Scientist: The target is the ribonuclease VapC: MILLDTSVWINLFKRNTHFMLKEENLPVVVTCPIVIQEVLQGIKDDHTHSKIRTSMTSFPCLDVNIPLERFIQAAALYRLARKKGLTIRSSSDCLIAAIAIHHAVPVMHIDRDFDILSKISALEILKKF

The starting design is a 63-residue minibinder: MSKLYKKFAEVWNHVHDVSPEEIEKHWKGPLELYRIIVGEGSGEEVEFDEEYLEEFRRRRRRR

Predicted complex (target, then binder):
Amino acid sequence: MILLDTSVWINLFKRNTHFMLKEENLPVVVTCPIVIQEVLQGIKDDHTHSKIRTSMTSFPCLDVNIPLERFIQAAALYRLARKKGLTIRSSSDCLIAAIAIHHAVPVMHIDRDFDILSKISALEILKKF
Amino acid sequence: MSKLYKKFAEVWNHVHDVSPEEIEKHWKGPLELYRIIVGEGSGEEVEFDEEYLEEFRRRRRRR
């Protein structure tokens, strides 16, 4: 399983060549609620939004109902980074990381926050498919 | 194709613990999304709000 961060979804939808999604990769792609929210928030056209909402929610979704414990774990990640003098820009990245760690699923990303979090936690990262 | 479906069903059931009927309902969604990404069919390009993208990149780019 691979959890695609919002930055990866945006890159794929804009058809940038940084990531090469192949049909055989589809079965191992998973989502989480925060990633779905962030992607949908950015879509300009209502018709496109409805279409992407339907297709993205057809992927497996980690923590479809996020328990309080995940938020607490995310806060702990943020606090640990600060103790080590590292800056996390997005609190949502800590939550995505906490979900990924809990389910033992690597995150694919284009985001310095996840590189930082991987150095201070059990978070696994993937740079490409 | 049945190989991809079987793998999708394994992952979906692991994550959601749902019936075979639920899994089959969801499999077409990932294929349709893939077609959108690669530009097959009438594949409209997904347009994002540029102000949203700029704010999104700014938060993740700065130290």
């Amino acid at each position: 399983m691979i959890l695609l961060d919002t930055s990866v979804w945006i890159n794929l939808f804009k058809r940038n060549t940084h990531f090469m999604l192949k049909e055989e990769n589809l079965p191992v792609v998973v989502t989480c609620p925060i990633v779905i929210q962030e992607v949908l928030q950015g879509i300009k056209d209502d018709h496109t939004h409805s279409k992407i909402r339907t297709s993205m929610t057809s992927f497996p979704c980690l923590d479809v109902n996020i328990p309080l414990e995940r938020f607490i774990q995310a806060a702990a990640l943020y606090r640990l980074a600060r103790k080590k003098g590292l800056t996390i820009r997005s609190s949502s990245d800590c939550l995505i990381a906490a979900i990924a760690i809990h389910h033992a699923v690597p995150v694919m990303h284009i985001d310095r926050d996840f590189d930082i979090l991987s150095k201070i936690s059990a978070l696994e990262i993937l740079k490409k498919f | 194709m049945s190989k991809l479906y079987k793998k999708f069903a394994e992952v979906w059931n692991h994550v959601h613990d749902v019936s075979p009927e639920e899994i089959e309902k969801h499999w077409k969604g990932p294929l349709e999304l893939y077609r959108i990404i690669v530009g097959e069919g009438s594949g409209e390009e997904v347009e994002f709000d540029e102000e949203y993208l700029e704010e999104f990149r700014r938060r993740r780019r700065r130290r």

How does it sit on the target?

Colleague: Helix 1 lies against target P27 and P60, while helix 2 covers a hydrophobic patch around target F13 and F59. The following loop makes backbone hydrogen bonds with target G42 and K44. Helix 3 passes over target I10 and brings binder R60 to a cluster of acidic side chains. All the structures and outcomes we discuss are computed predictions, plausible but untested by experiment.

Scientist: What does W12→Y + E45→P do to that design?

Colleague: It is expected to enhance affinity greatly. In helix 1, the smaller tyrosine keeps target P60 but gives up S58 and F59. In the loop, proline rests against target R15, which glutamate only grazed. Binder F8 also reaches target P60, and binder V46 gains a backbone hydrogen bond with target F13. Proline may steady the loop in a suitable shape, though neither mutation can be credited alone. Both carry forward into the incumbent, the best design so far.

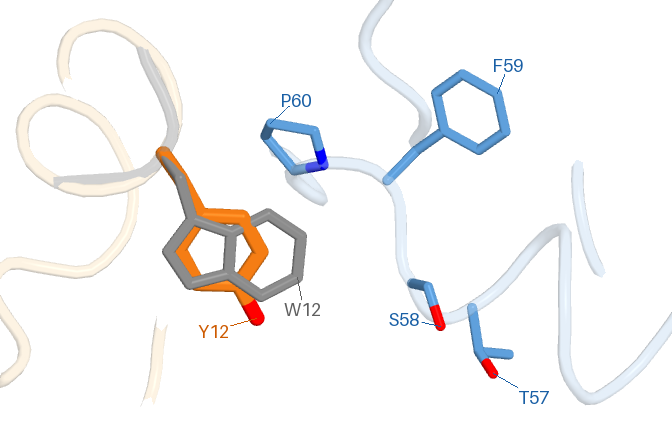
W12→Y beside target T57, S58, F59 and P60, with the old side chain gray, the new one orange and target residues blue. The close-ups each come from a single predicted structure, whose polar contacts are dashed; the description keeps to bonds found in a majority of the models.

Scientist: What about I37→A + E50→D?

Colleague: The modelled interaction gets weaker. Binder I37, in helix 2, touches target L12 and F13 and has a backbone hydrogen bond to R15; alanine loses these contacts. Position 50, in helix 3, is peripheral with either acid, so the lost hydrophobic packing is the likelier cause. The incumbent stays.

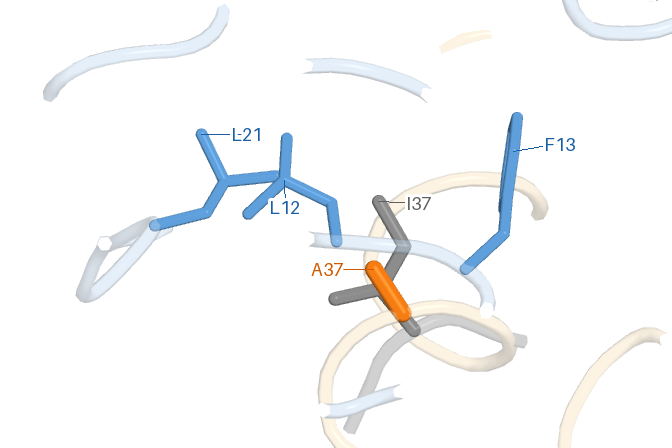
I37→A with target L12, F13 and L21.

Scientist: And E50→T + L53→I, both in helix 3?

Colleague: Predicted affinity is about the same, so neither is kept. Threonine makes no lasting contact, and isoleucine holds target I10 while letting go of K14. That suggests the contact between binder 53 and target K14 is dispensable.

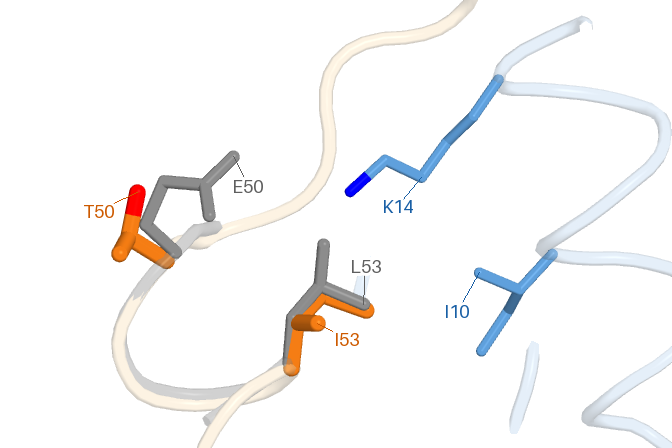
L53→I and E50→T with target I10 and K14.

Scientist: How does F8→L + H26→L fare?

Colleague: It is predicted to destabilize the complex severely. Leucine at 8 keeps target P27 but loses P60, and leucine at 26, in helix 2, loses target S58. Further along helix 1, binder H14 leaves target M1, and binder V15 leaves target P60 and L62. One or both original rings may help seat that helix.

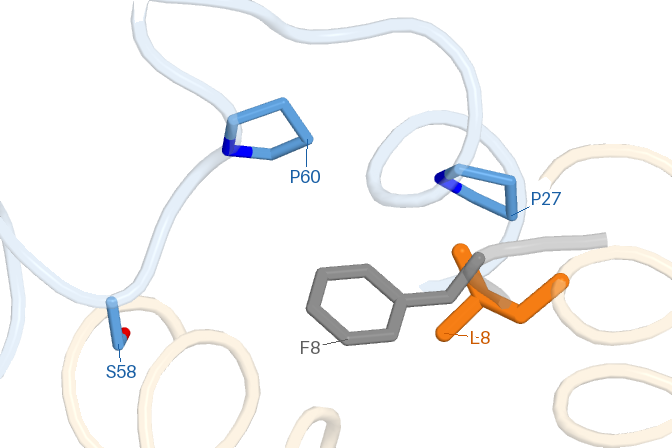
F8→L near target P27, S58 and P60.

Scientist: What happens with Y12→G + R60→Y?

Colleague: That design ranks far lower than the incumbent. Glycine removes the contact with target P60 and generally makes helices less stable. In helix 3, tyrosine touches target S7 and I110 but cannot replace arginine's salt bridges to target D5, D93 and D111. Lost packing, lost charge pairing or both could be responsible.

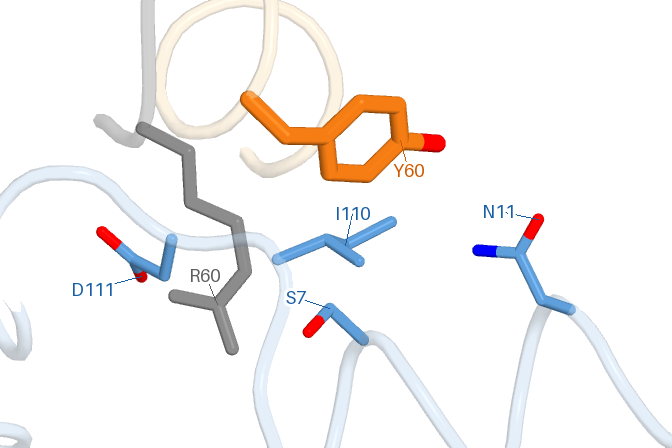
R60→Y, with the old binder laid onto the new pose, among target S7, N11, I110 and D111.

Scientist: And E44→R + F56→Y?

Colleague: The pair is computed to be roughly neutral and is not adopted. Loop residue 44 keeps its backbone hydrogen bond to target R15 despite the charge reversal. In helix 3, tyrosine still covers target T6 and I10, trading contact with E38 for a hydrogen bond to the S7 backbone. The ring common to both residues may be what matters.

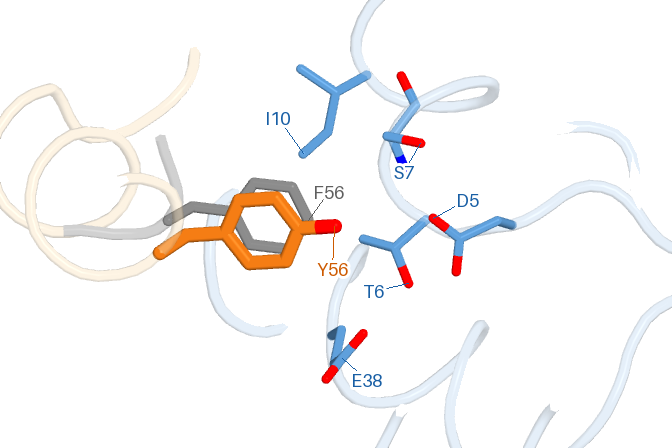
F56→Y with target D5, T6, S7, I10 and E38.

Scientist: What comes of P30→V + Y52→W?

Colleague: It is predicted to stabilize the complex. Valine, in helix 2, keeps target S58 and F59 and adds L26. Tryptophan, in helix 3, gives up tyrosine's hydrogen bonds to target E38 and Q41 but spreads across I10, E38, Q41 and G42. Broader packing plausibly outweighs those bonds, although each mutation's share is unknown. This becomes the incumbent.

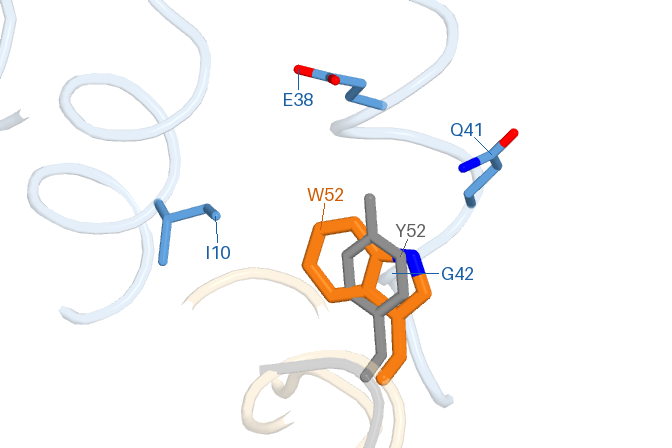
Y52→W with target I10, E38, Q41 and G42.

Scientist: How about E44→D + F48→H, in the loop?

Colleague: That is expected to reduce affinity. Histidine retains target I10, F13 and G42 but loses phenylalanine's contacts with K14 and I43. Backbone hydrogen bonds also disappear, from binder 43 and 44 to target R15 and from binder V46 to target F13. A more polar ring may suit this hydrophobic site poorly, or the shorter acid may reshape the loop.

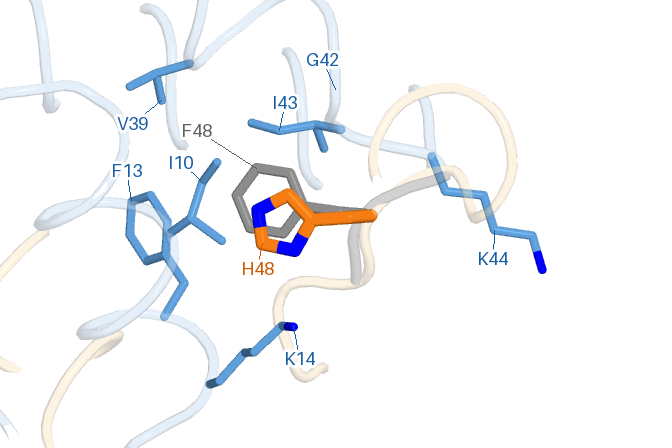
F48→H among target I10, F13, K14, G42 and I43.

Scientist: And H16→N + R61→G?

Colleague: The modelled interaction hardly changes, and the incumbent stands. Just past helix 1, asparagine preserves the hydrogen bond to the backbone of target C61 but loses the ring's packing against P60, C61 and V64. Binder Y12 gains hydrogen bonds to the target backbone at S58 and F59, perhaps compensating. Binder 61, in helix 3, only skims the target either way.

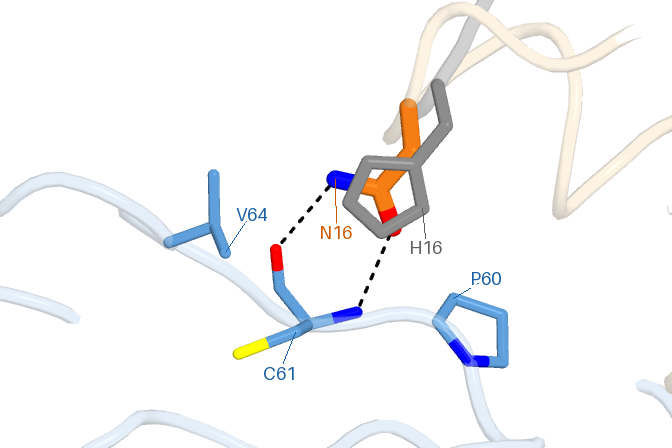
H16→N beside target P60, C61 and V64.

Scientist: What does V15→A + L33→I do?

Colleague: It is computed to be unfavorable. Alanine, in helix 1, largely loses valine's hold on target P60 and L62. Isoleucine, in helix 2, exchanges target W9 for I52 and M56 while keeping F13, S55 and F59. The new contacts apparently fail to repay the losses, though either mutation could be the cause.

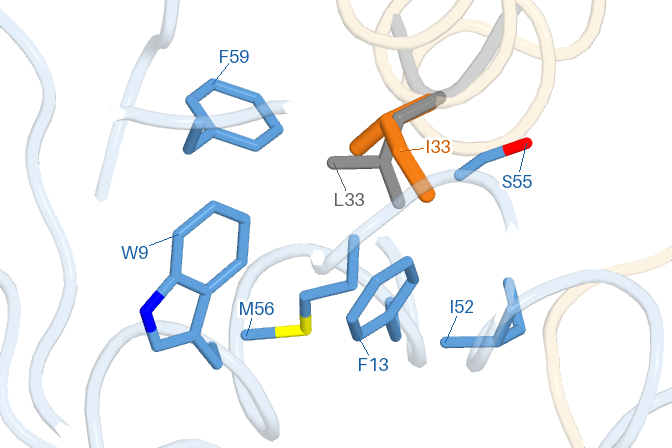
L33→I among target W9, F13, I52, S55, M56 and F59.

Scientist: What about I37→K + G39→R?

Colleague: This design ranks lower. Lysine touches target F13 and I52 but loses L12 and the backbone hydrogen bond to R15, while the loop arginine finds no steady partner. A new salt bridge from binder R35 to target E23 is not enough to compensate. Alanine at 37 shares those two losses, which suggests that isoleucine's hydrophobic bulk fits here.

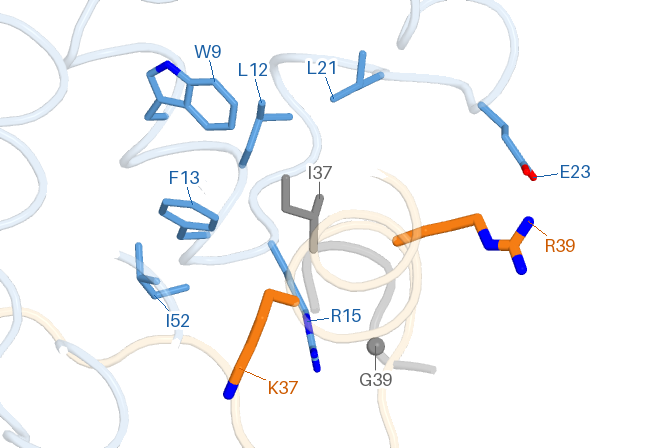
I37→K and G39→R with target L12, F13, R15, E23 and I52.

Scientist: And Y5→F + H16→N?

Colleague: Expected affinity stays level, so neither carries forward. Binder 5, in helix 1, has no stable target contact with either ring. Asparagine again keeps the bond to target C61 while shedding packing, and binder Y12 again bonds to target S58 and F59. The histidine ring looks replaceable.

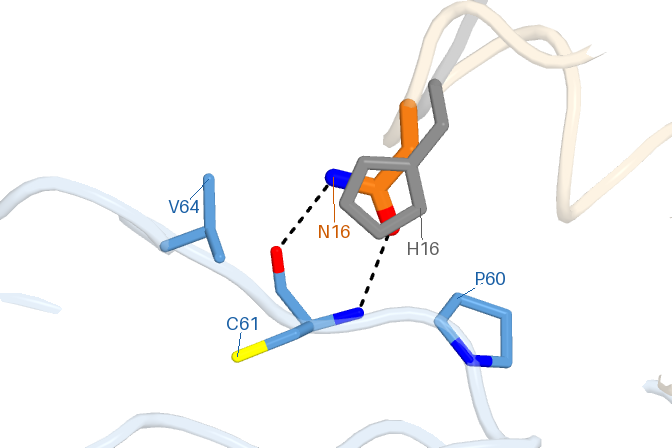
H16→N with target P60, C61 and V64.

Scientist: How does L4→E + R60→K compare?

Colleague: It ranks alongside the incumbent, which stays. Glutamate, in helix 1, keeps target P27 but loses E23 and E24, while binder F8 regains target P60. Lysine maintains salt bridges with target D93 and D111, though not D5 or E38. Set against the tyrosine design, this hints that positive charge matters more at 60 than arginine itself, but both designs carry a second mutation.

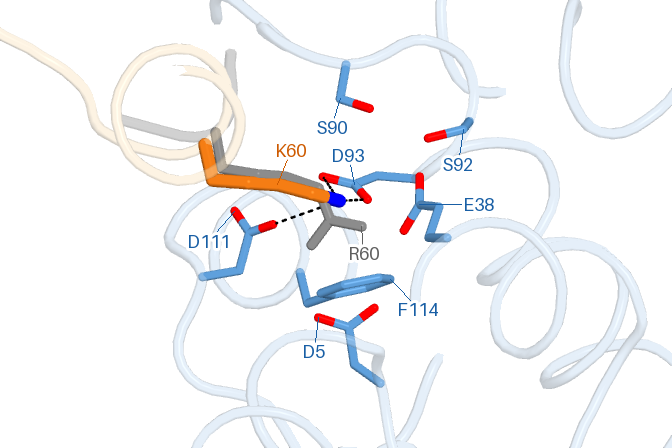
R60→K near target D5, E38, D93 and D111.

Scientist: What follows from I36→V + W52→R?

Colleague: The pair is predicted to destabilize the complex. Valine, in helix 2, keeps the backbone hydrogen bond to target R15 and shifts from I52 to F13. Arginine bonds to the backbone of target Q41 but loses all of tryptophan's packing, and binder F56 comes off target T6 and I10. Helix 3 probably sits better with an aromatic ring at 52, though valine may contribute to the decline.

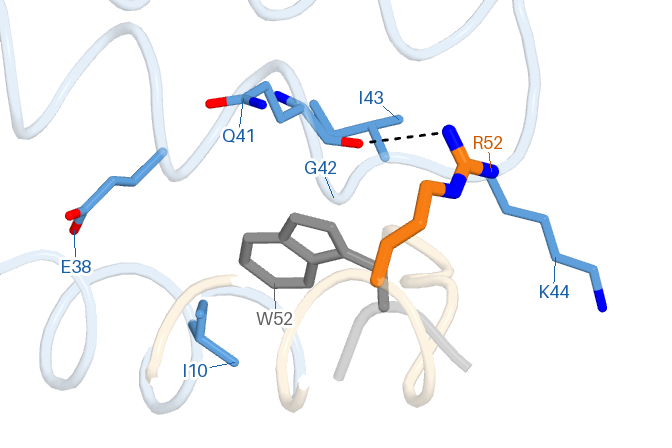
W52→R with target I10, E38, Q41 and G42.

Scientist: And V46→W + D49→N?

Colleague: Affinity is expected to fall. Asparagine preserves the loop's backbone bond with target G42. Tryptophan still touches target F13, T48 and I52, but loses I43 and the backbone bond with F13, and binder I36 loses target I52. The bulky ring may keep the loop from lying close.

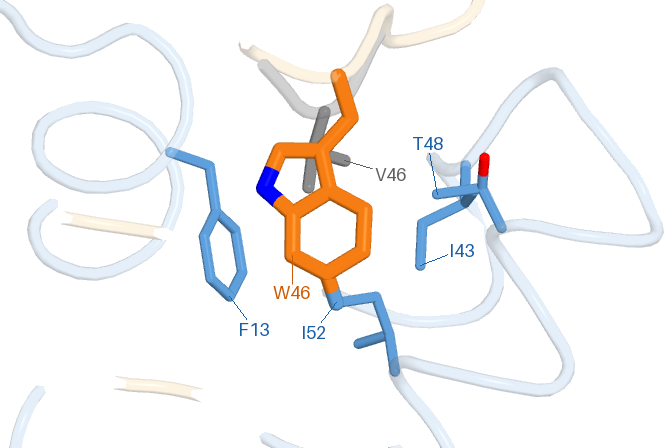
V46→W among target F13, I43, T48 and I52.

Scientist: What about R57→H + R59→M, in helix 3?

Colleague: The computed effect is negligible, and neither is kept. Histidine removes a positive charge near target K14, while methionine, like arginine, only brushes target R89 and S90. Relieving that repulsion might be expected to help, and the contacts do not explain why no gain appears.

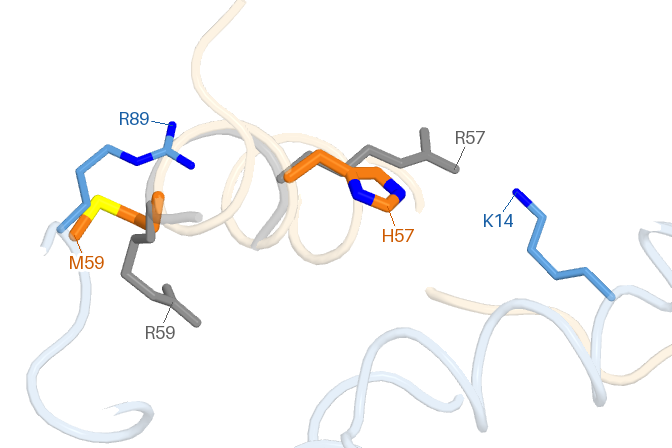
R59→M and R57→H with target K14 and R89.

Scientist: Which design is best overall?

Colleague: The one carrying W12→Y + P30→V + E45→P + Y52→W. It ranks far higher than the start, and its interface is predicted with confidence.

Its sequence is: MSKLYKKFAEVYNHVHDVSPEEIEKHWKGVLELYRIIVGEGSGEPVEFDEEWLEEFRRRRRRR

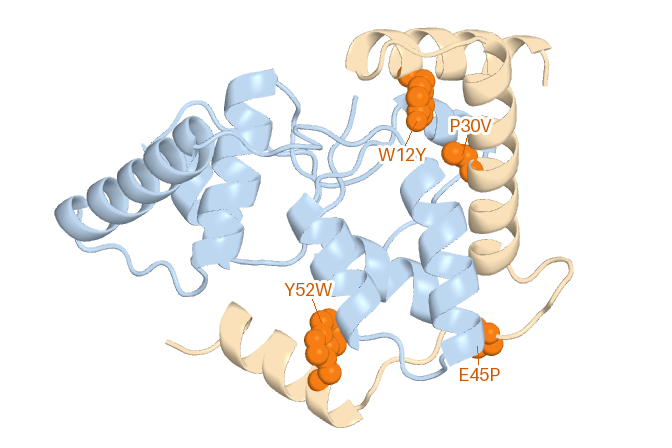
The whole final complex, with the target pale blue, the binder pale orange and side chains that differ from the start as orange spheres.

Scientist: So what does this target want from a binder?

Colleague: The predictions favor well-fitted hydrophobic packing, though paired mutations make each positional preference an inference. In helices 1 and 2, that means binder F8, Y12 and V15 along target P27, P60 and L62, binder H26 beside target S58, and aliphatic binder V30, L33 and I37 over the patch around target F13 and F59.

In the loop, they favor binder P45, a compact V46 and a nonpolar aromatic F48, with backbone hydrogen bonds to target F13, R15, G42 and K44 intact. In helix 3, they favor tryptophan at 52 and an aromatic ring at 56 over target I10, plus arginine or lysine at 60 facing target D93 and D111.

Binder positions 4, 5, 16, 50, 53, 57, 59 and 61 appear to tolerate some change. The things to avoid are shrinking the hydrophobic anchors, making them polar or charged, crowding position 46 and removing the positive charge at 60.